The target is a cupin from an unclassified Limnohabitans bacterium, possibly one domain of a larger protein. The site is a face of strands and loops that mixes aromatic and aliphatic side chains with charged ones.

Target sequence: MSHASQLPDCDHSPTGIDGVTWNIMGQVYTPKQYDDKQFVWHATFPEESFVPPHTHPEQDEYLSPLNGSVEVVIEGVRTIVRTGEIGYLPKGIPHAFYNNSGKVVQAIFWAEPAGELPALYRRIHNIANPRKVTEISPEFGVVFEQPISSAR

Starting sequence of the 91-residue minibinder: MERLSFEDLEKMVEKFDEYEGKDDEEQFEQVAEIVEHLLQFIKDNKDIEKAIILIAKLMRKFNKVKKITGDKENPFAIFKFLRDFFKSLLK

The predicted pose of the binder on its target:
Amino acid sequence: MSHASQLPDCDHSPTGIDGVTWNIMGQVYTPKQYDDKQFVWHATFPEESFVPPHTHPEQDEYLSPLNGSVEVVIEGVRTIVRTGEIGYLPKGIPHAFYNNSGKVVQAIFWAEPAGELPALYRRIHNIANPRKVTEISPEFGVVFEQPISSAR
Amino acid sequence: MERLSFEDLEKMVEKFDEYEGKDDEEQFEQVAEIVEHLLQFIKDNKDIEKAIILIAKLMRKFNKVKKITGDKENPFAIFKFLRDFFKSLLK
């Protein structure tokens, strides 16, 4: 059985860009493509998982579900992004994601520019404490609106 | 429509930079051609992930070619076009 410490990371993987897996508060993120202009990653959302309200001040973000659907809330307005659709999350605008679909959802996300997102995911990998994630994230260009432990 | 390999589709996306300076219709027609082939690739191989990753790259190249600043044009005209086109062809 493999341990996370035994897996190659994105920068050092002998198996290419699919060799890195991050545990981001129980969600599984895998980098798929990057340069300084664009970062693309795969995300697996367990049932009932969510990312509370946060902002990317300098990055536009997009998502496209590979199955099921993801609920996106932008400034309090609810939108469902379904398989075969692309959702847009503008820079500087707070948004949140919820998997209320009743199944595990996989989606492709991408951000433009890449910014510090890969470094953020590497830094918060396996951190279970939501307050630590909230405290760390601004250094990497992601700002949460409220303490993660209570936000929905 | 002739079936192209995924490698051929990657090359078409890489060459999209050559559309810099073309009018909007030419640029959108090329995007539509690429997306049609990608949707056929999905139907043939059921690998939607690969196709979406390449669409993300195409989207970035389109924005580069249009030199969208975000203050005078809808910076996401290609996003809406891709979304509607991709969705309609998957049905």
């Amino acid at each position: 059985m493999s341990h996370a410490s035994q897996l190659p990371d994105c920068d050092h993987s002998p198996t290419g860009i699919d060799g890195v897996t991050w545990n981001i508060m129980g969600q599984v993120y895998t980098p798929k493509q990057y340069d300084d202009k664009q970062f693309v990653w795969h995300a697996t959302f367990p049932e009932e998982s969510f990312v509370p309200p946060h902002t990317h001040p300098e990055q536009d973000e997009y998502l496209s579900p590979l199955n099921g659907s993801v609920e996106v809330v932008i400034e309090g307005v609810r939108t469902i992004v379904r398989t075969g659709e692309i959702g847009y999350l503008p820079k500087g605008i707070p948004h949140a994601f919820y998997n209320n679909s009743g199944k595990v959802v996989q989606a492709i996300f991408w951000a433009e520019p890449a910014g510090e997102l890969p470094a953020l995911y590497r830094r918060i990998h396996n951190i279970a404490n939501p307050r630590k994630v909230t405290e760390i994230s601004p250094e990497f260009g992601v700002v949460f609106e409220q303490p993660i432990s209570s936000a929905r | 429509m002739e079936r192209l390999s995924f490698e051929d589709l990657e090359k078409m996306v890489e060459k999209f930079d050559e559309y810099e300076g073309k009018d909007d219709e030419e640029q959108f027609e090329q995007v539509a051609e690429i997306v049609e082939h990608l949707l056929q690739f999905i139907k043939d191989n059921k690998d939607i992930e690969k196709a979406i990753i390449l669409i993300a790259k195409l989207m970035r190249k389109f924005n580069k070619v249009k030199k969208i600043t975000g203050d005078k044009e809808n910076p996401f005209a290609i996003f809406k076009f891709l979304r509607d086109f991709f969705k309609s062809l998957l049905k």

The binder meets the site mainly through helices 3 and 4 and a loop. All structures and binding effects here are computed, not measured. Mutations are always in the binder, and each mutant is compared with the template, the best design so far.

Is there reason to worry about M59H, where the helix 3 methionine packs against target Y62 and W110? No, predicted binding is about the same, and the template stays. Histidine keeps Y62 and trades W110 for a hydrogen bond to target E112, perhaps an even exchange.

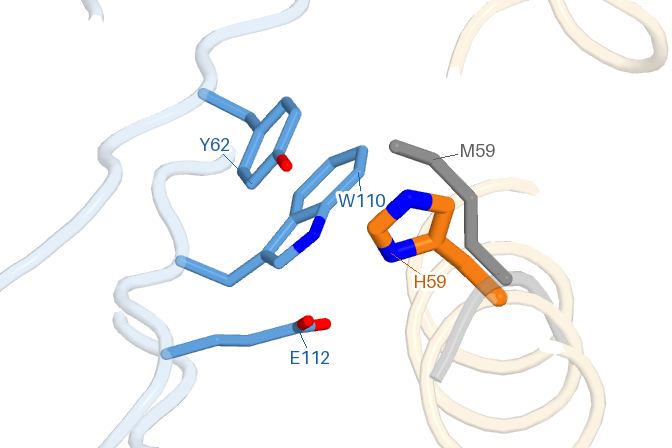
M59H near target Y62, W110 and E112, with the old side chain gray, the new one orange and target residues blue. Throughout, dashed lines are the polar contacts of just the one model drawn; only those that persist from model to model count as bonds in the text.

Does A56K improve affinity, given that this helix 3 alanine touches target W110 and hydrogen-bonds through its backbone to target Q38? No, predicted affinity drops sharply, and no reliable pose emerges. With the backbone so close to the target, lysine probably has no room.

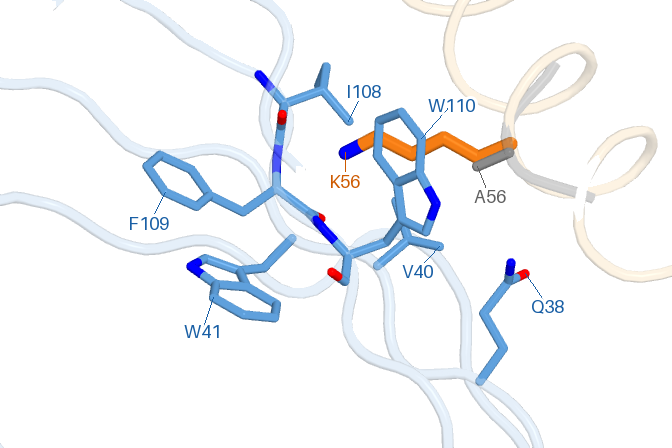
A56K laid onto the earlier pose, near target Q38, V40, I108 and W110.

Does F76Y, at a loop residue resting on target Y88, compromise binding? No, it is predicted to roughly match the template, which stays. Tyrosine keeps the contact, and its hydroxyl apparently adds little.

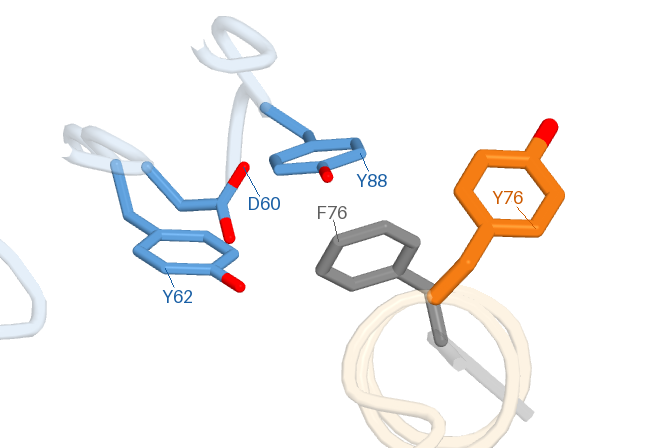
F76Y with target D60, Y62 and Y88.

Is K87H favourable, when this helix 4 lysine forms a salt bridge with target E85? The prediction is neutral, so lysine stays. Histidine only grazes E85, suggesting that the bridge contributes little.

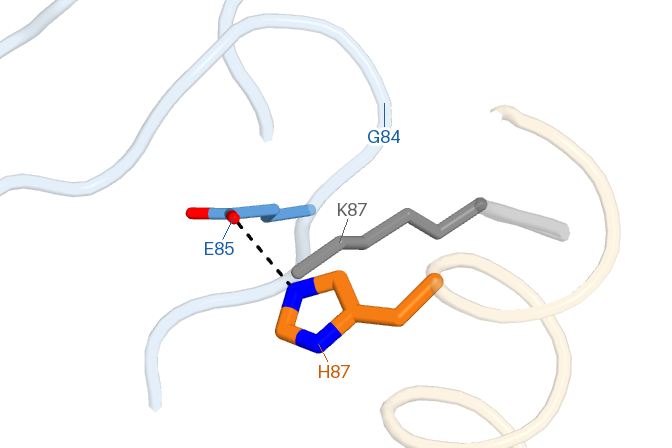
K87H with target G84 and E85.

Does the binder hold on differently with I48L, M59H and R60G together? In helix 3, I48 touches target L66, M59 target Y62 and W110, and R60 target K37, Q38 and E112. Yes, it is predicted to hold better, and becomes the template. L48 keeps L66, while H59 and the G60 backbone both hydrogen-bond to E112. Removing arginine may let the helix settle closer, but no mutation can be credited individually.

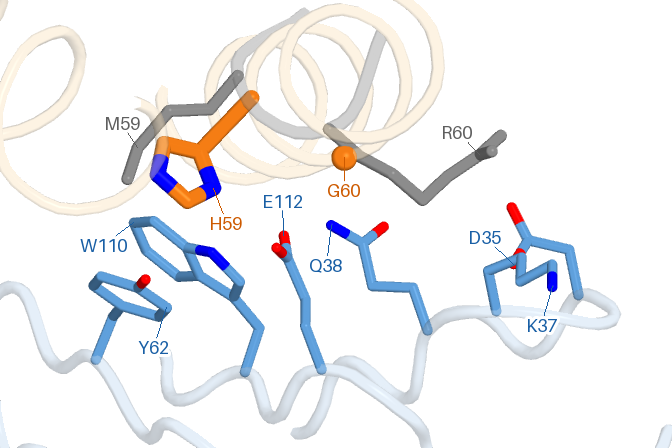
R60G and M59H with target K37, Q38, Y62, W110 and E112.

How does E49L with F79M compare? E49 in helix 3 forms a salt bridge with target K32 and touches L66 and I108, while F79 in helix 4 lies against target Y62, I86, G87 and Y88. The pair is predicted to do far worse, with no dependable pose. Losing the charge pair, the ring or both could be responsible.

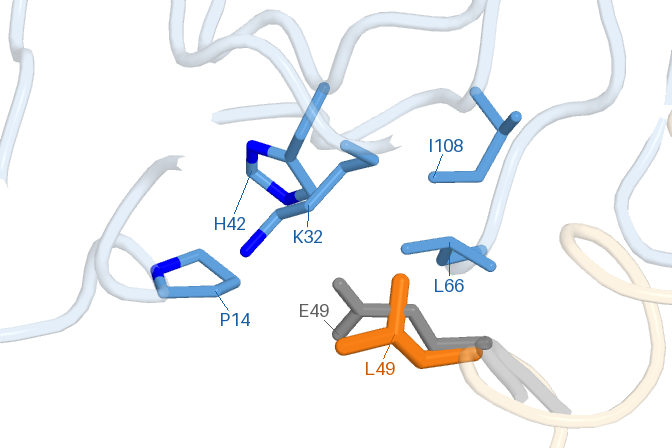
E49L with target K32, H42, L66 and I108.

Should F79I, replacing that same well-packed ring, be a concern? No, predicted binding hardly changes, and the template stays. Isoleucine reaches only target Y62, but binder L82 now meets target I86, which may compensate.

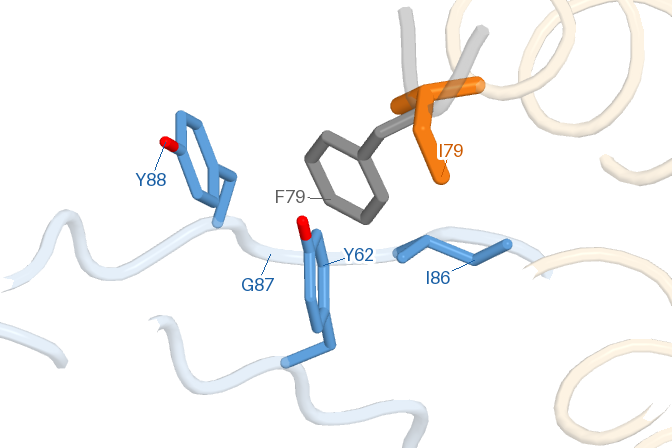
F79I with target Y62, I86, G87 and Y88.

Does I53L raise affinity, where helix 3 leans on target K32 and I108? No, predicted affinity is steady, and isoleucine stays. Leucine makes the same contacts, as seems reasonable for a nonpolar side chain of equal size.

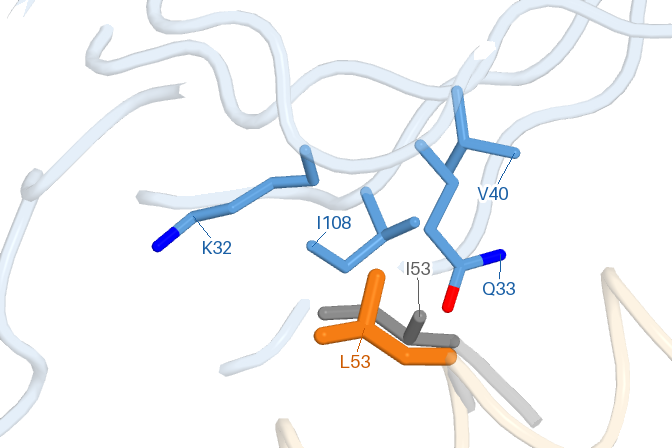
I53L with target K32, Q33, V40 and I108.

Does A56L compromise binding, with the alanine now against target V40 and W110 and still bonded to Q38? Yes, severely, according to the prediction. Leucine touches V40 and W110, but the pose shifts and the backbone bonds to target Q38 and E112 disappear. Even nonpolar bulk seems to push the helix out of place.

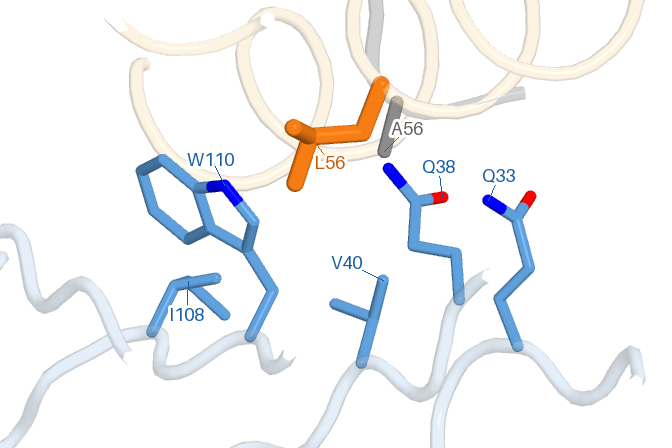
A56L near target Q38, V40 and W110, with the old binder laid onto the new pose.

Is F76S a favourable change for the loop ring that rests on target Y88? Yes, it is predicted to be, and becomes the template. Serine makes no lasting contact, but binder P75 takes over Y88, binder K72 forms a salt bridge with target E75, and binder K57 hydrogen-bonds to target Q33. Removing the ring may let the loop sit better.

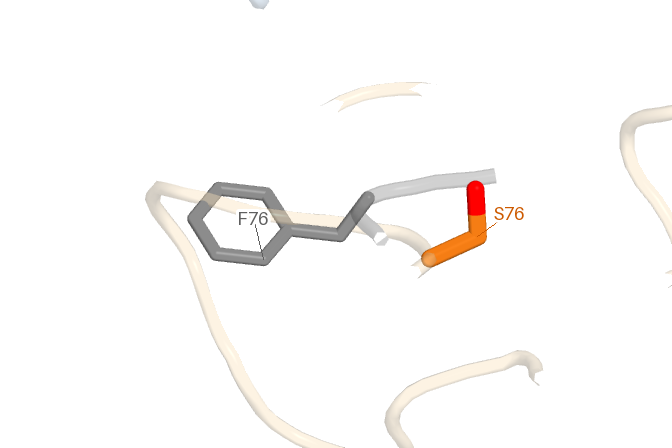
F76S with the old binder laid onto the new pose and no target residue close enough to draw.

Do A56Q and F79I change the binder's hold, given that A56 meets target Q38 and W110, and F79 target Y62, I86 and Y88? Yes, the predicted hold is far weaker, with no trustworthy pose. F79I was tolerated on an earlier template, so crowding at position 56 is the likelier cause.

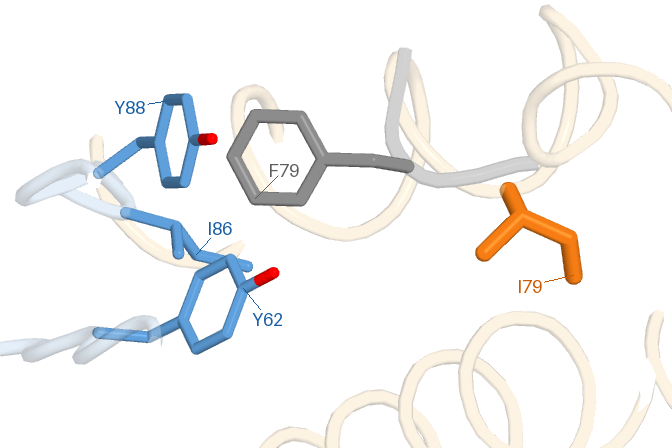
F79I laid onto the earlier pose, near target Y62, I86 and Y88.

How does I52L fare, at a helix 3 position touching target S64 and I108? It is predicted to outperform the template and replaces it. The contacts are unchanged and do not explain the gain, though leucine generally suits helices better.

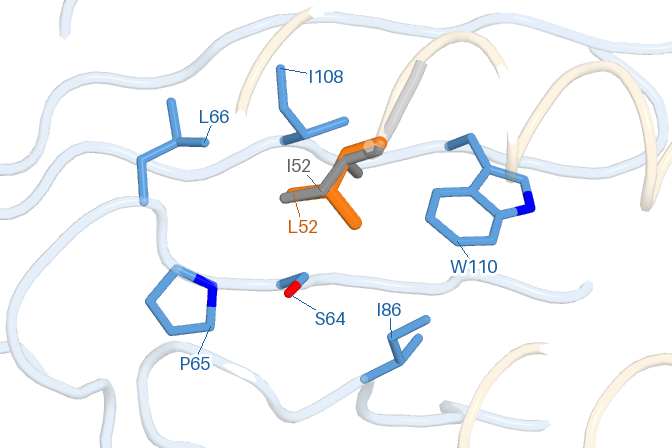
I52L with target S64, L66, I108 and W110.

Is I53V a worry, now that the isoleucine packs only against target K32? Yes, binding is predicted to worsen, so isoleucine stays. Valine still touches K32, leaving no lost contact to blame. Since leucine was tolerated, valine may simply be too short.

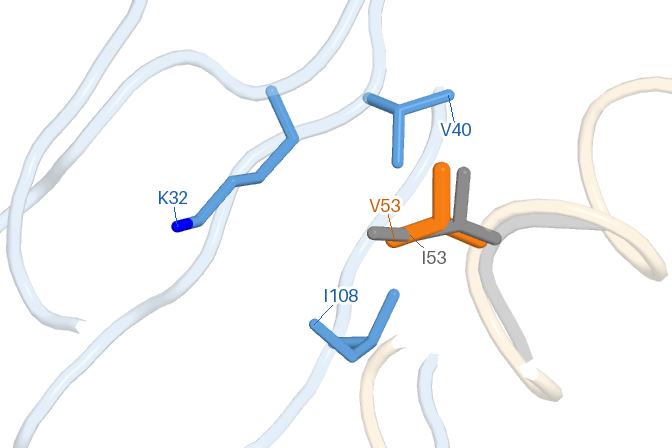
I53V with target K32, V40 and I108.

Do F79L, F86Y and K87Q in helix 4 improve affinity? F79 touches target Y62, I86 and Y88, F86 touches target G84 and I86, and K87 pairs with target E85. No, predicted affinity falls, and the template stays. Y86 keeps its contacts, but L79 loses target I86, and the salt bridges to target E85 and E75 vanish. Small losses may add up, despite a new hydrogen bond from binder R83 to the target I86 backbone.

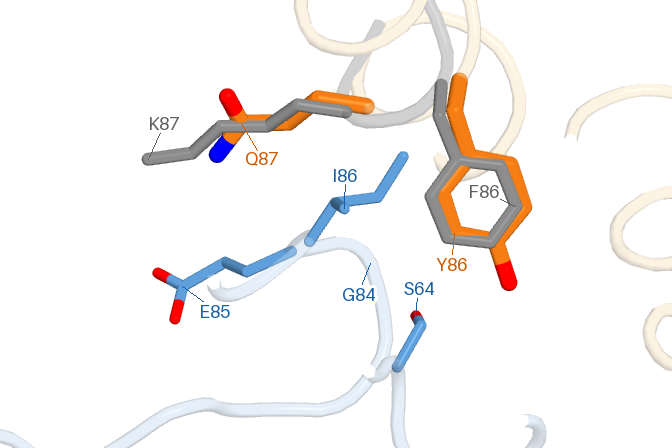
F86Y and K87Q with target G84, E85 and I86.

Do K57A, G60L and L82M compromise binding? K57 hydrogen-bonds to target Q33, the G60 backbone bonds to target E112, and L82 brushes target I86. Yes, the predicted loss is large. A57 leaves Q33 and M82 has no stable contact, while L60 packs against target K37, Q38 and E112 without the backbone bond. Binder L90 also loses target T83 and G84. Bulk at position 60 is a plausible cause, but it is not isolated.

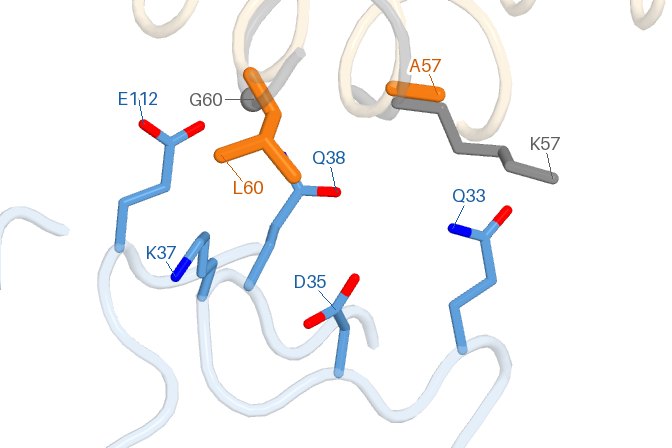
G60L and K57A with target Q33, K37, Q38 and E112.

Are K57M and K64S favourable, when K57 packs and hydrogen-bonds with target Q33 and K64, further along helix 3, has no steady partner? Yes, the prediction favours the pair, which becomes the template. M57 keeps the packing without the hydrogen bond, and S64 grazes target K37. Less positive charge near K37 may help, though either mutation could account for the gain.

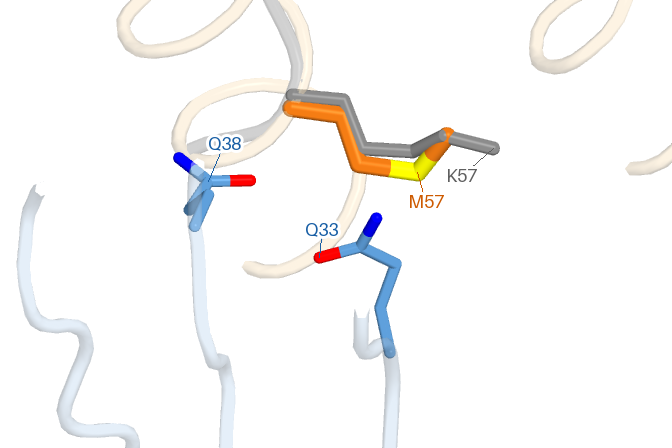
K57M with target Q33 and Q38.

Would F79K with R83D alter the hold, where F79 lies against target Y62, I86 and Y88 and R83 skims target I86? Yes, it is predicted to be far weaker, and the template stays. Neither new residue keeps a steady contact, the pose shifts, and binder P75 and F86 lose their packing. Charge on this largely nonpolar patch is a likely problem, though the two mutations are not separated.

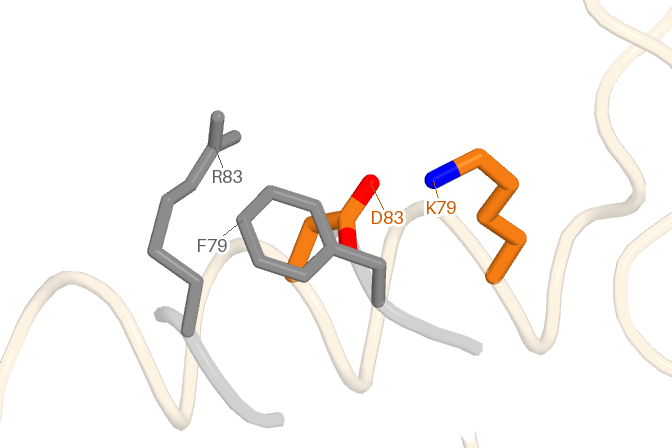
F79K and R83D with the old binder laid onto the new pose and no target residue close enough to draw.

The best design carries I48L, I52L, K57M, M59H, R60G, K64S and F76S. It is predicted to bind far better than the start, with a confidently modelled interface.

Final sequence: MERLSFEDLEKMVEKFDEYEGKDDEEQFEQVAEIVEHLLQFIKDNKDLEKALILIAMLHGKFNSVKKITGDKENPSAIFKFLRDFFKSLLK

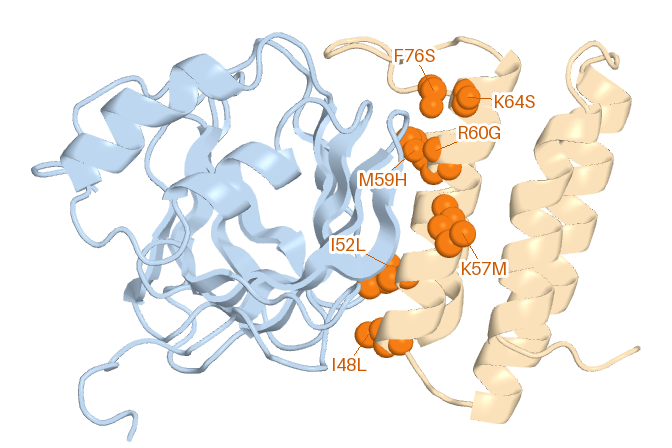
The final complex, with the target pale blue, the binder pale orange and side chains that differ from the start as orange spheres.

The predictions favour a helix 3 that lies close against the target's strands. In the best design, binder L48 and L52 cover target L66, S64 and I108, E49 pairs with target K32, and M57 rests on target Q33. Position 53 favours isoleucine or leucine over valine. Alanine at 56 is the clearest preference, since every mutant with a larger residue there does far worse. Binder H59, N63 and the G60 backbone all hydrogen-bond to target E112, an arrangement that probably benefits from keeping position 60 small.

In the loop, serine is favoured over a ring at 76, with binder P75 and the G70 and D71 backbones engaging target Y88, and K72 pairing with target E75. On helix 4, a nonpolar residue at 79 covers target Y62, while binder F86 and L90 lie around target G84. The salt bridge from binder K87 seems dispensable by itself. The predictions argue against bulk at 56 and, less certainly, against bulk at 60, charge at 79 and removing the charge at 49.